# Nanobody swaps against the Mth938-like domain-containing protein

Target, the Mth938-like domain-containing protein: MRIESYEFGRIVIDGREYRNDVIIFEDHVKGDWWRREGHRLQIEDLDEIVEKKPELLIVGTGYSGLMVVPKNVEDYLNSLGIELKAMDTRKAVDLYNKVSGEKRVIAALHLTC

Starting nanobody, numbered sequentially along its chain: QVQLQESGGGLVQPGGSLRLSCAASGFTFSDYDMSWVRQAPGEGREWVSYISPDGDDTYYADSVKGRFTIARDNVKNTLYLLMDSLKSDDTAVYYCAREEYYRRGDHYSGGRMVWGQGTQVTVSS

Computed backbone of the complex, before any changes:
């Protein structure tokens, strides 16, 4: 999977356009990432991701970086052996493209605020 | 029908000021986060500013901090962007945007936005 472009509210992955929040799995993209709250990530939001047991989860916290990733979410992922890296989505896109060929990586990306 | 209509754009000299307005209709305006977003020719959409439903929390892109002020009037269903100390780099079409959430039980599908038609701001000498 390769992210070809990202702008506020729009991402292109392997030639397909997405306008909702996405999860990039190793073998497919989920075009609707459902969360309980828009600006705070919760453990319940991660069920599909943790089931895949990635080495690294990259979380894009929005173009503006306003989504909070609380410590309990970080601690939960660490307890399962999953490394978490959370940053604004422009930086998350750059990191994903850099490391996705080297590790088992999932990216969960919030595209707006 | 949800509608957002921007106005107040125009031609202004560097250092000048403008006030943009966005009239909202067809939804309960005071329930929604609102943003201003801009697009310069040949470029992607760049987020400018955000305001919470009650107006208490505001955030700005680094490129506009200290020069732009976002505000809302929940009685008049209007979003504003007060732009001061304008620079040529501020030239763009400015859009008012509302985040659209779909509920599915206790969960939201986030990331969608409803957009207005945009208003042109041109900063040139």
């Amino acid at each position: 999977m390769r992210i070809e472009s990202y702008e506020f509210g729009r991402i292109v992955i392997d030639g397909r356009e997405y306008r909702n929040d996405v999860i990039i799995f190793e073998d497919h993209v989920k075009g609707d990432w459902w969360r309980r709250e828009g600006h705070r990530l919760q453990i319940e939001d991660l069920d599909e991701i943790v089931e895949k047991k990635p080495e690294l989860l990259i979380v894009g916290t929005g173009y503006s970086g306003l989504m909070v990733v609380p410590k309990n979410v970080e601690d939960y992922l660490n307890s399962l052996g999953i490394e978490l890296k959370a940053m604004d989505t422009r930086k998350a896109v750059d990191l994903y493209n850099k490391v996705s060929g080297e590790k088992r990586v999932i990216a969960a990306l919030h595209l707006t605020c | 029908q949800v509608q957002l209509q921007e106005s107040g754009g125009g031609l202004v000299q560097p250092g000048g000021s403008l006030r943009l307005s966005c009239a909202a209709s067809g939804f309960t305006f005071s329930d929604y986060d609102m943003s201003w977003v801009r697009q310069a020719p040949g470029e992607g959409r760049e987020w400018v500013s955000y305001i919470s439903p009650d107006g208490d929390d505001t955030y700005y892109a680094d490129s506009v901090k200290g020069r732009f002020t976002i505000a809302r009037d929940n009685v008049k269903n209007t979003l504003y962007l007060l732009m001061d100390s304008l620079k040529s780099d501020d030239t763009a079409v400015y859009y008012c945007a509302r985040e659209e959430y779909y509920r599915r039980g206790d969960h939201y599908s986030g990331g969608r936005m409803v957009w207005g038609q945009g208003t042109q701001v041109t900063v040139s000498s």

All structures and binding changes here were predicted by computation, not measured.

## S to W at position 109, G to Y at position 110

In the binder's CDR3 loop, S109 lay against target W34, and G110 made a backbone hydrogen bond with target D21. Taken together, the swaps were predicted to favor binding, and this mutant became the baseline.

W109 spread across target N20 and G31 through W34. Y110 kept the backbone bond, reached target E37 and G38, and hydrogen-bonded to the G38 backbone. The added surface probably helped, though either ring could have been responsible.

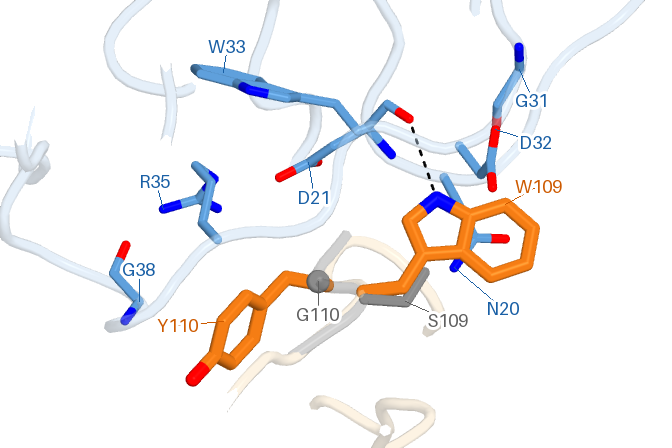
Swaps to W109 and Y110 (old side chains gray, new orange) beside target D21, D32 and G38 (blue). Dashes in these pictures mark polar contacts in a single prediction; the text goes by what most predictions agree on, which may be fewer bonds.

## D to R at position 106

Binder D106, in CDR3, formed a salt bridge with target R36. Placed in the baseline, arginine seemed highly unfavorable to predicted binding. The mutant could not be positioned reliably, plausibly because an attraction had become a repulsion between two arginines.

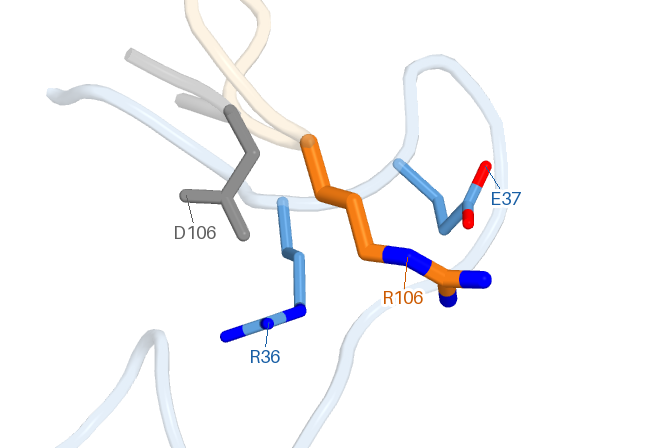
D to R at position 106, near target R36 and E37.

## D to G at position 106, H to Q at position 107

Beside the salt bridge made by D106, binder H107 touched target W34 and R36. The computed effect on binding was strongly unfavorable. No dependable complex emerged. Loss of the charge, loss of the ring or a looser backbone could each have contributed.

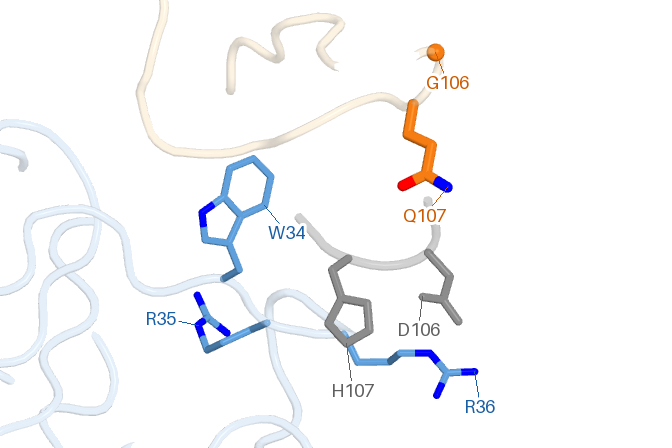
Swaps to G106 and Q107, laid onto the earlier pose beside target W34, R35 and R36.

## Y to I at position 102, H to Y at position 107

Both CDR3 residues leaned on target W34, and H107 also met target R36. Relative to the baseline, predicted binding improved, and both swaps were carried forward.

I102 still touched W34, while Y107 extended to target R35 and E44. That wider reach may have outweighed the loss of the binder's D106 salt bridge, although neither swap was tested alone.

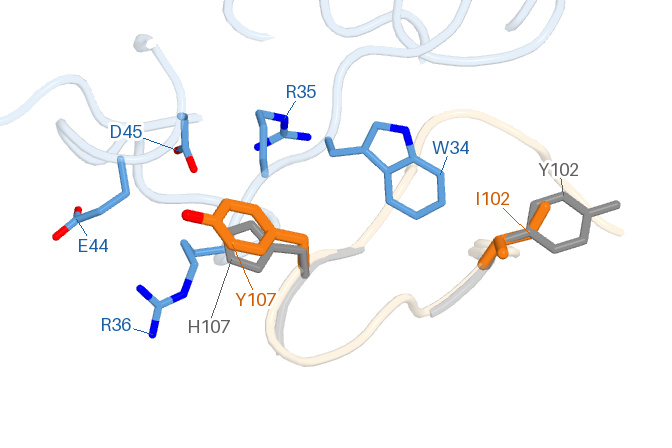
Swaps to I102 and Y107, with target W34, R35, R36 and E44.

## Y to S at position 108, W to H at position 109

Binder Y108 paired its backbone with that of target R35, while W109 covered target N20, G31, D32 and W34. As a pair, the swaps appeared to disfavor modelled binding.

S108 preserved the pairing, but H109 lost target G31 and a hydrogen bond to the D21 backbone. Binder D106 also let go of target R36, suggesting that the disturbance spread along the loop.

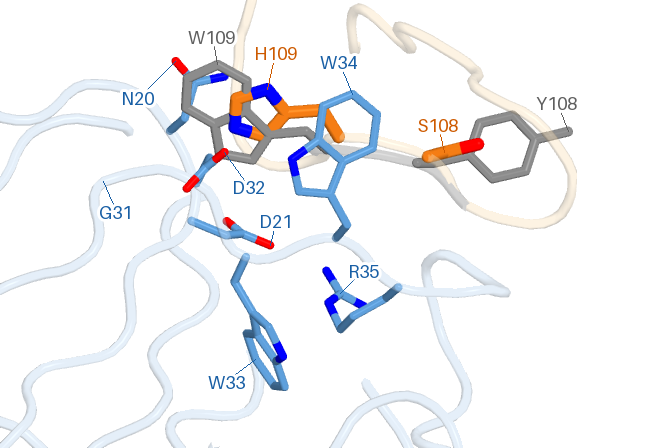
Swaps to S108 and H109, with target N20, D32, W34 and R35.

## Y to G at position 110

Binder Y110 rested on target E37 and G38. Restoring glycine in the baseline was predicted to be unfavorable to binding.

The backbone bonds to target N20 and D21 survived, but the contacts with E37 and G38 vanished. This single swap showed that the tyrosine side chain mattered in the model, probably through those contacts.

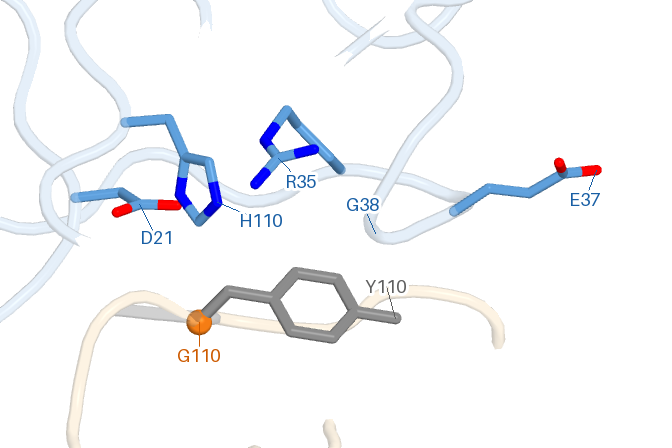
Y to G at position 110, with target D21, E37 and G38.

## Y to N at position 50, G to P at position 111

Y50, in the binder's CDR2, contacted target H39, L66 and C113. G111, in CDR3, grazed several target residues, including N20, D21 and T112. The predicted effect was a large loss of binding.

The model found no convincing placement. Proline may have distorted a closely fitted backbone, or asparagine may have been too small and polar to replace the ring.

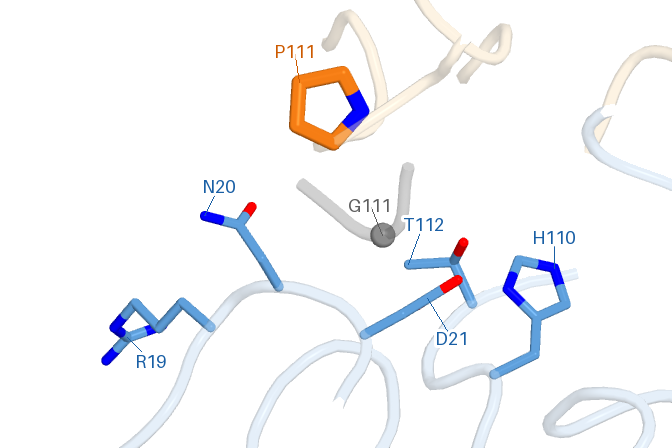
G to P at position 111, with target N20, D21 and T112.

## Y to R at position 59, Y to G at position 107

Binder Y59, in CDR2, touched target L66, and Y107 spanned target W34, R35, R36 and E44. Against the baseline, computed binding deteriorated sharply.

R59 still reached L66, but G107 only brushed R36, and the binder lost hydrogen bonds from Y108 and W109. Removing the ring at 107 looked the likelier cause, though the swaps were not separated.

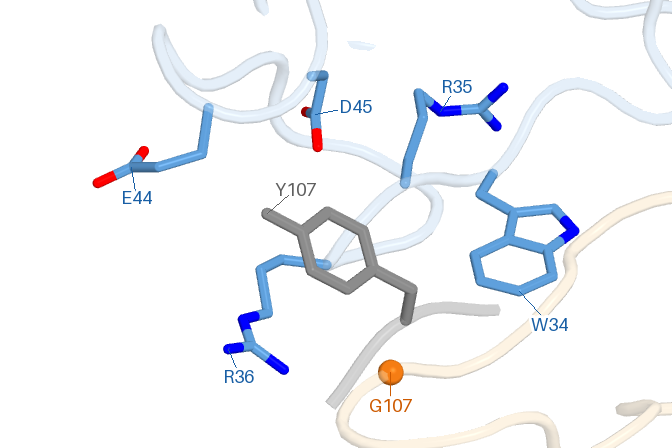
Y to G at position 107, with target W34, R36 and E44.

## W to S at position 109

Binder W109 covered target N20, G31, D32 and W34 and bonded to the D21 backbone. On its own, the return to serine appeared to favor predicted binding, and it entered the baseline.

S109 hydrogen-bonded to target D32 and stayed against W34, while binder R112 gained a salt bridge with D32. These polar contacts apparently outweighed the larger surface. In hindsight, the first mutant's gain probably came from Y110.

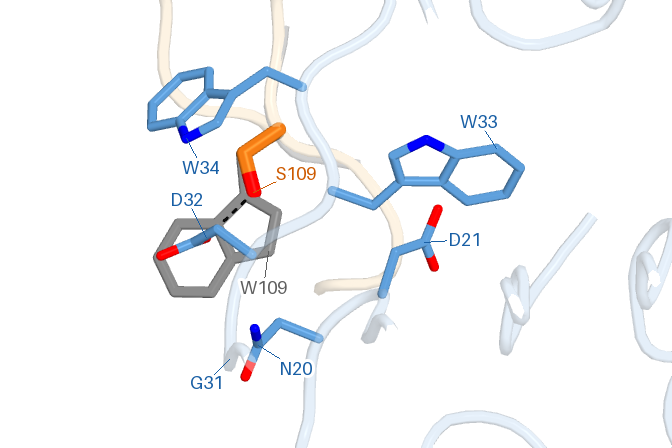
W to S at position 109, with target N20, D32 and W34.

## E to A at position 99

E99, in the binder's CDR3, hydrogen-bonded to target T112. In the baseline, alanine seemed inconsequential for computed binding, and E99 was retained.

A99 made no lasting target contact. The bond may have been worth little because a glutamate pays for shedding water at an interface.

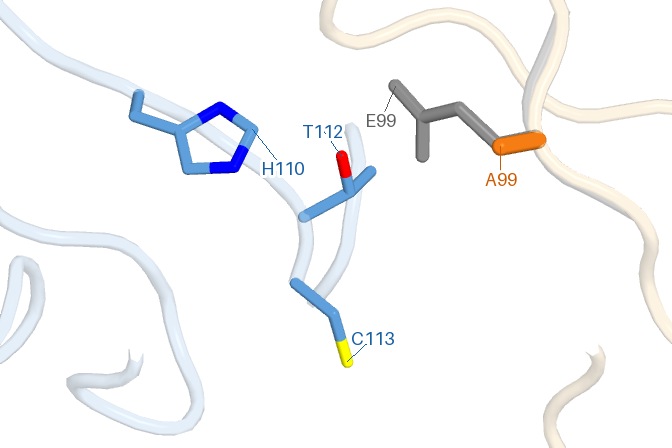
E to A at position 99, with target H110, T112 and C113.

## E to N at position 99, Y to Q at position 107

Binder E99 held target T112, while Y107 stretched from target W34 to E44. The modelled effect on binding was severely unfavorable.

N99 scarcely reached T112, and Q107 kept only W34. Binder D106 regained its salt bridge, but R112 lost its own. Since alanine had been tolerated at 99, the missing tyrosine was the stronger suspect.

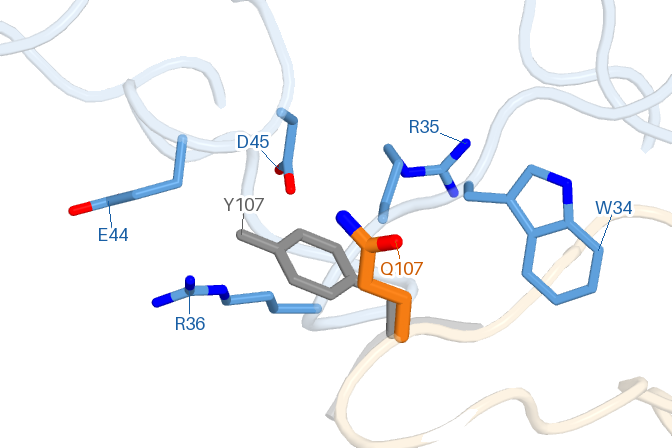
Y to Q at position 107, with target W34, R36 and E44.

## S to D at position 109

Binder S109 touched target W34 and hydrogen-bonded to D32. Compared with the baseline, predicted binding fell steeply.

D109 kept only W34. The salt bridge from binder R112 to target D32 broke, and binder I102 left W34. Placing one carboxylate beside another probably pushed this part of the loop away.

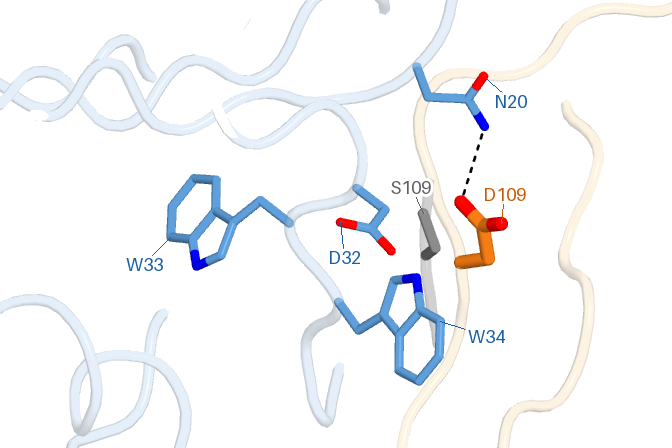
S to D at position 109, with target D32 and W34.

## I to V at position 102, G to L at position 111

Binder I102 sat against target W34, while G111 skimmed the surface around target N20 and D21. Together, the swaps were predicted to disfavor binding heavily.

V102 kept W34 and L111 met N20, but binder D106, Y107 and S109 each lost a contact. Leucine may have needed more room than the site offered, shifting the loop.

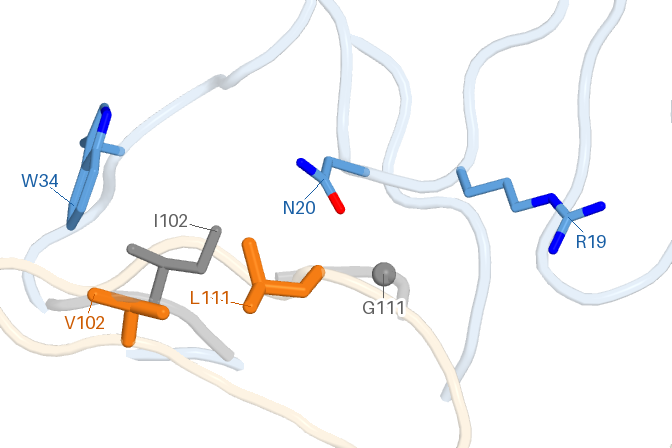
Swaps to V102 and L111 near target R19, N20 and W34, with the old binder laid onto the new pose.

## Y to R at position 107, Y to G at position 110

Between them, these binder tyrosines covered target W34 through G38, plus E44. Replacing both in the baseline seemed very unfavorable to modelled binding.

R107 touched W34 and bonded to the E44 backbone, but brought a positive charge close to target R36. G110 kept only its backbone bond to target D21. Repulsion probably compounded the loss of both rings.

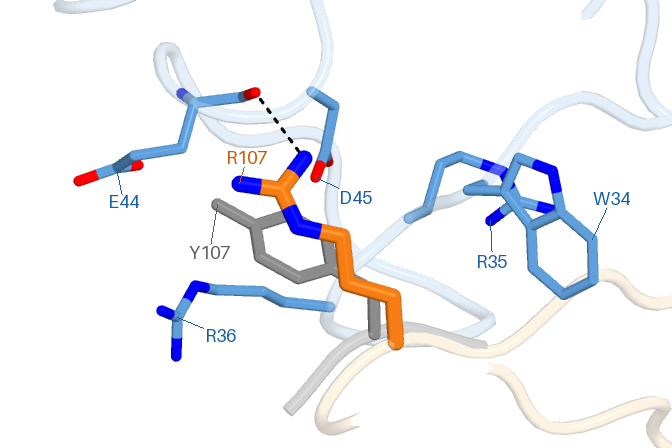
Y to R at position 107, with target W34, R36 and E44.

## I to M at position 102, S to L at position 109

Both binder residues touched target W34, and S109 also bonded to target D32. The predicted effect on binding was about neutral, so the baseline stood.

M102 kept W34, and L109 lay across target N20, D32, W33 and W34. The serine's hydrogen bond and the binder's R112 salt bridge were lost. Broader packing and a regained bond from binder Y110 to target N20 may have compensated.

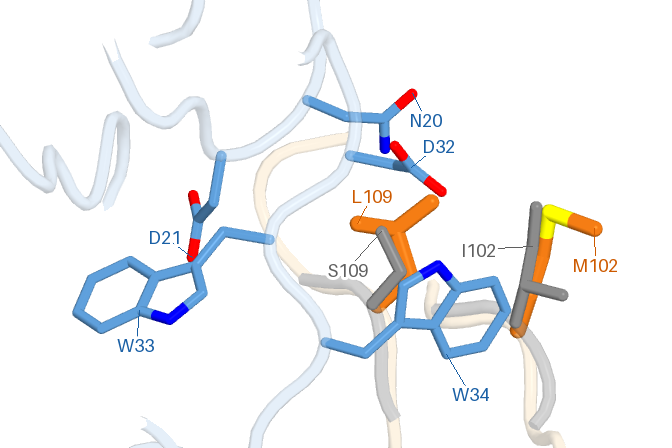
Swaps to M102 and L109, with target N20, D32, W33 and W34.

## Y to M at position 108

Binder Y108 engaged target R35 through its backbone. Relative to the baseline, computed binding deteriorated.

M108 kept that bond, so its own contacts did not explain the result. Binder D106 lost its backbone bond to target R36, hinting that the ring helped shape the loop.

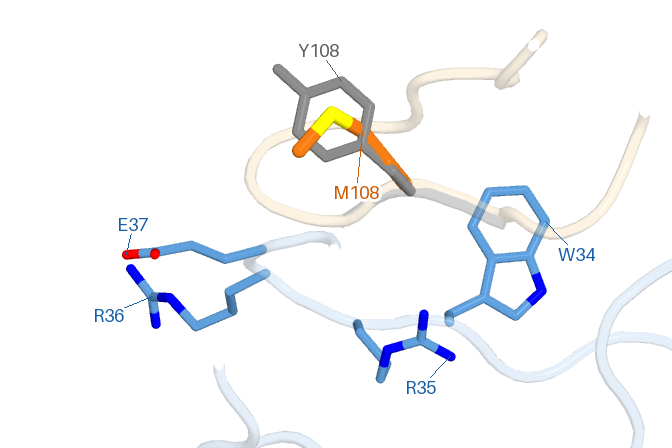
Y to M at position 108, with target R35 and R36.

## D to G at position 106, Y to G at position 110

The backbone of binder D106 bonded to target R36, and Y110 lay along target R35, E37 and G38. In combination, the glycines appeared to disfavor predicted binding strongly.

G106 hardly met R36, G110 retained only its bond to target D21, and binder Y50, Y107 and S109 also lost contacts. Extra flexibility may have added to the cost of removing Y110.

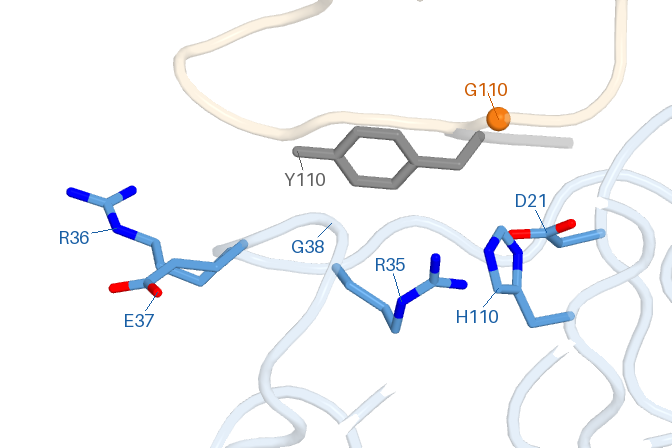
Y to G at position 110, with target R35, E37 and G38.

## S to R at position 109, G to R at position 111

Binder S109 bonded to target D32, and G111 lay lightly against target N20 and its neighbors. In the baseline, the two arginines were predicted to be highly unfavorable to binding.

R109 gained a salt bridge with D32 and R111 touched N20, but binder Y110 lost its backbone pairing with target D21. Crowding at 111 plausibly overwhelmed any benefit from the new charge pair.

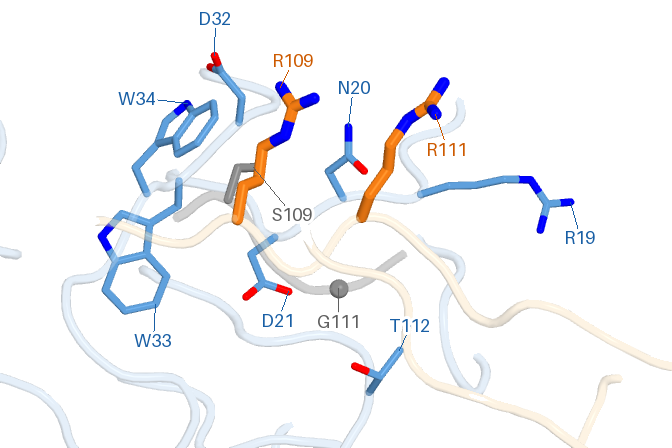
Swaps to R109 and R111, with target N20, D21 and D32.

## R to S at position 104, Y to G at position 110

R104, in the binder's CDR3, leaned on target W34, and Y110 covered target R35, E37 and G38. The computed effect was a large drop in binding.

S104 still touched W34, but the ring's contacts disappeared, and binder D106, Y107 and R112 each lost an interaction. The drop exceeded that for glycine at 110 alone, so R104 may have contributed, although the baseline had since changed.

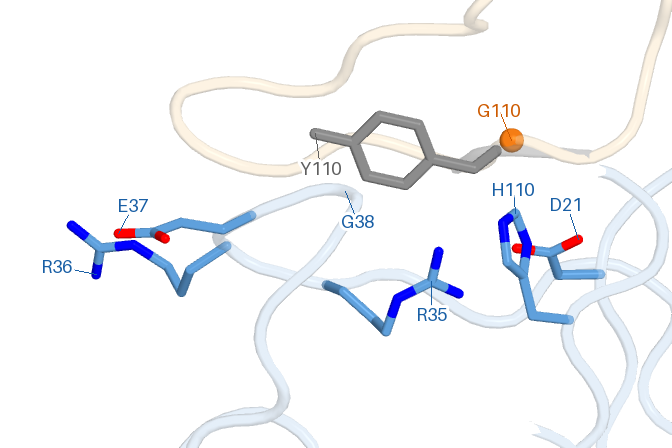
Y to G at position 110, with target D21, R35, E37 and G38.

## The final design and what the predictions favored

The best design carried Y to I at position 102, H to Y at position 107 and G to Y at position 110, with position 109 back at serine. Its predicted binding was far better than the starting design's, and its interface was modelled with confidence.

Final sequence: QVQLQESGGGLVQPGGSLRLSCAASGFTFSDYDMSWVRQAPGEGREWVSYISPDGDDTYYADSVKGRFTIARDNVKNTLYLLMDSLKSDDTAVYYCAREEYIRRGDYYSYGRMVWGQGTQVTVSS

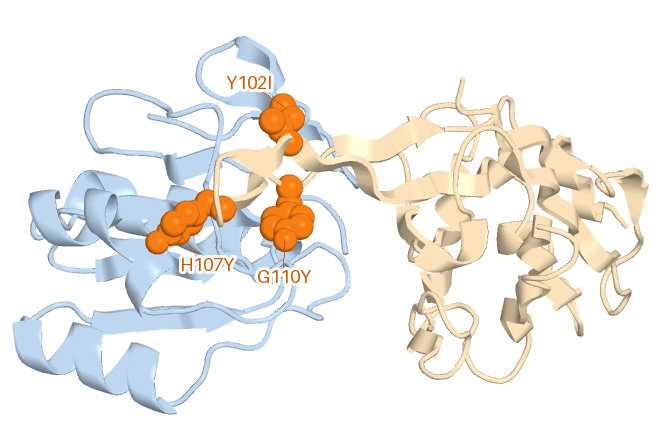
The final complex, with the target pale blue, the binder pale orange and side chains changed from the start as orange spheres.

The predictions favored a CDR3 laid along target W34 through G38, with tyrosines at binder positions 107 and 110 and backbone bonds from 108 and 110 to target R35 and D21. Single swaps supported tyrosine at 108 and 110, while the case for 107 rested on paired swaps. Position 109 did well as a serine bonding to target D32, with binder R112 alongside, though leucine matched it when paired with methionine at 102. Position 99 tolerated alanine.

Outside that loop, binder V37, W47 and W115 gathered around target F8 and were never varied. Binder Y50 and Y59 covered target L66 and were changed only in pairs, so their individual worth remained open.

The predictions argued against a negative charge at 109 beside target D32 and against arginine at 106, and probably 107, beside target R36. They also favored leaving glycine at 111: every mutant with a larger residue there fared far worse, although each carried a second swap.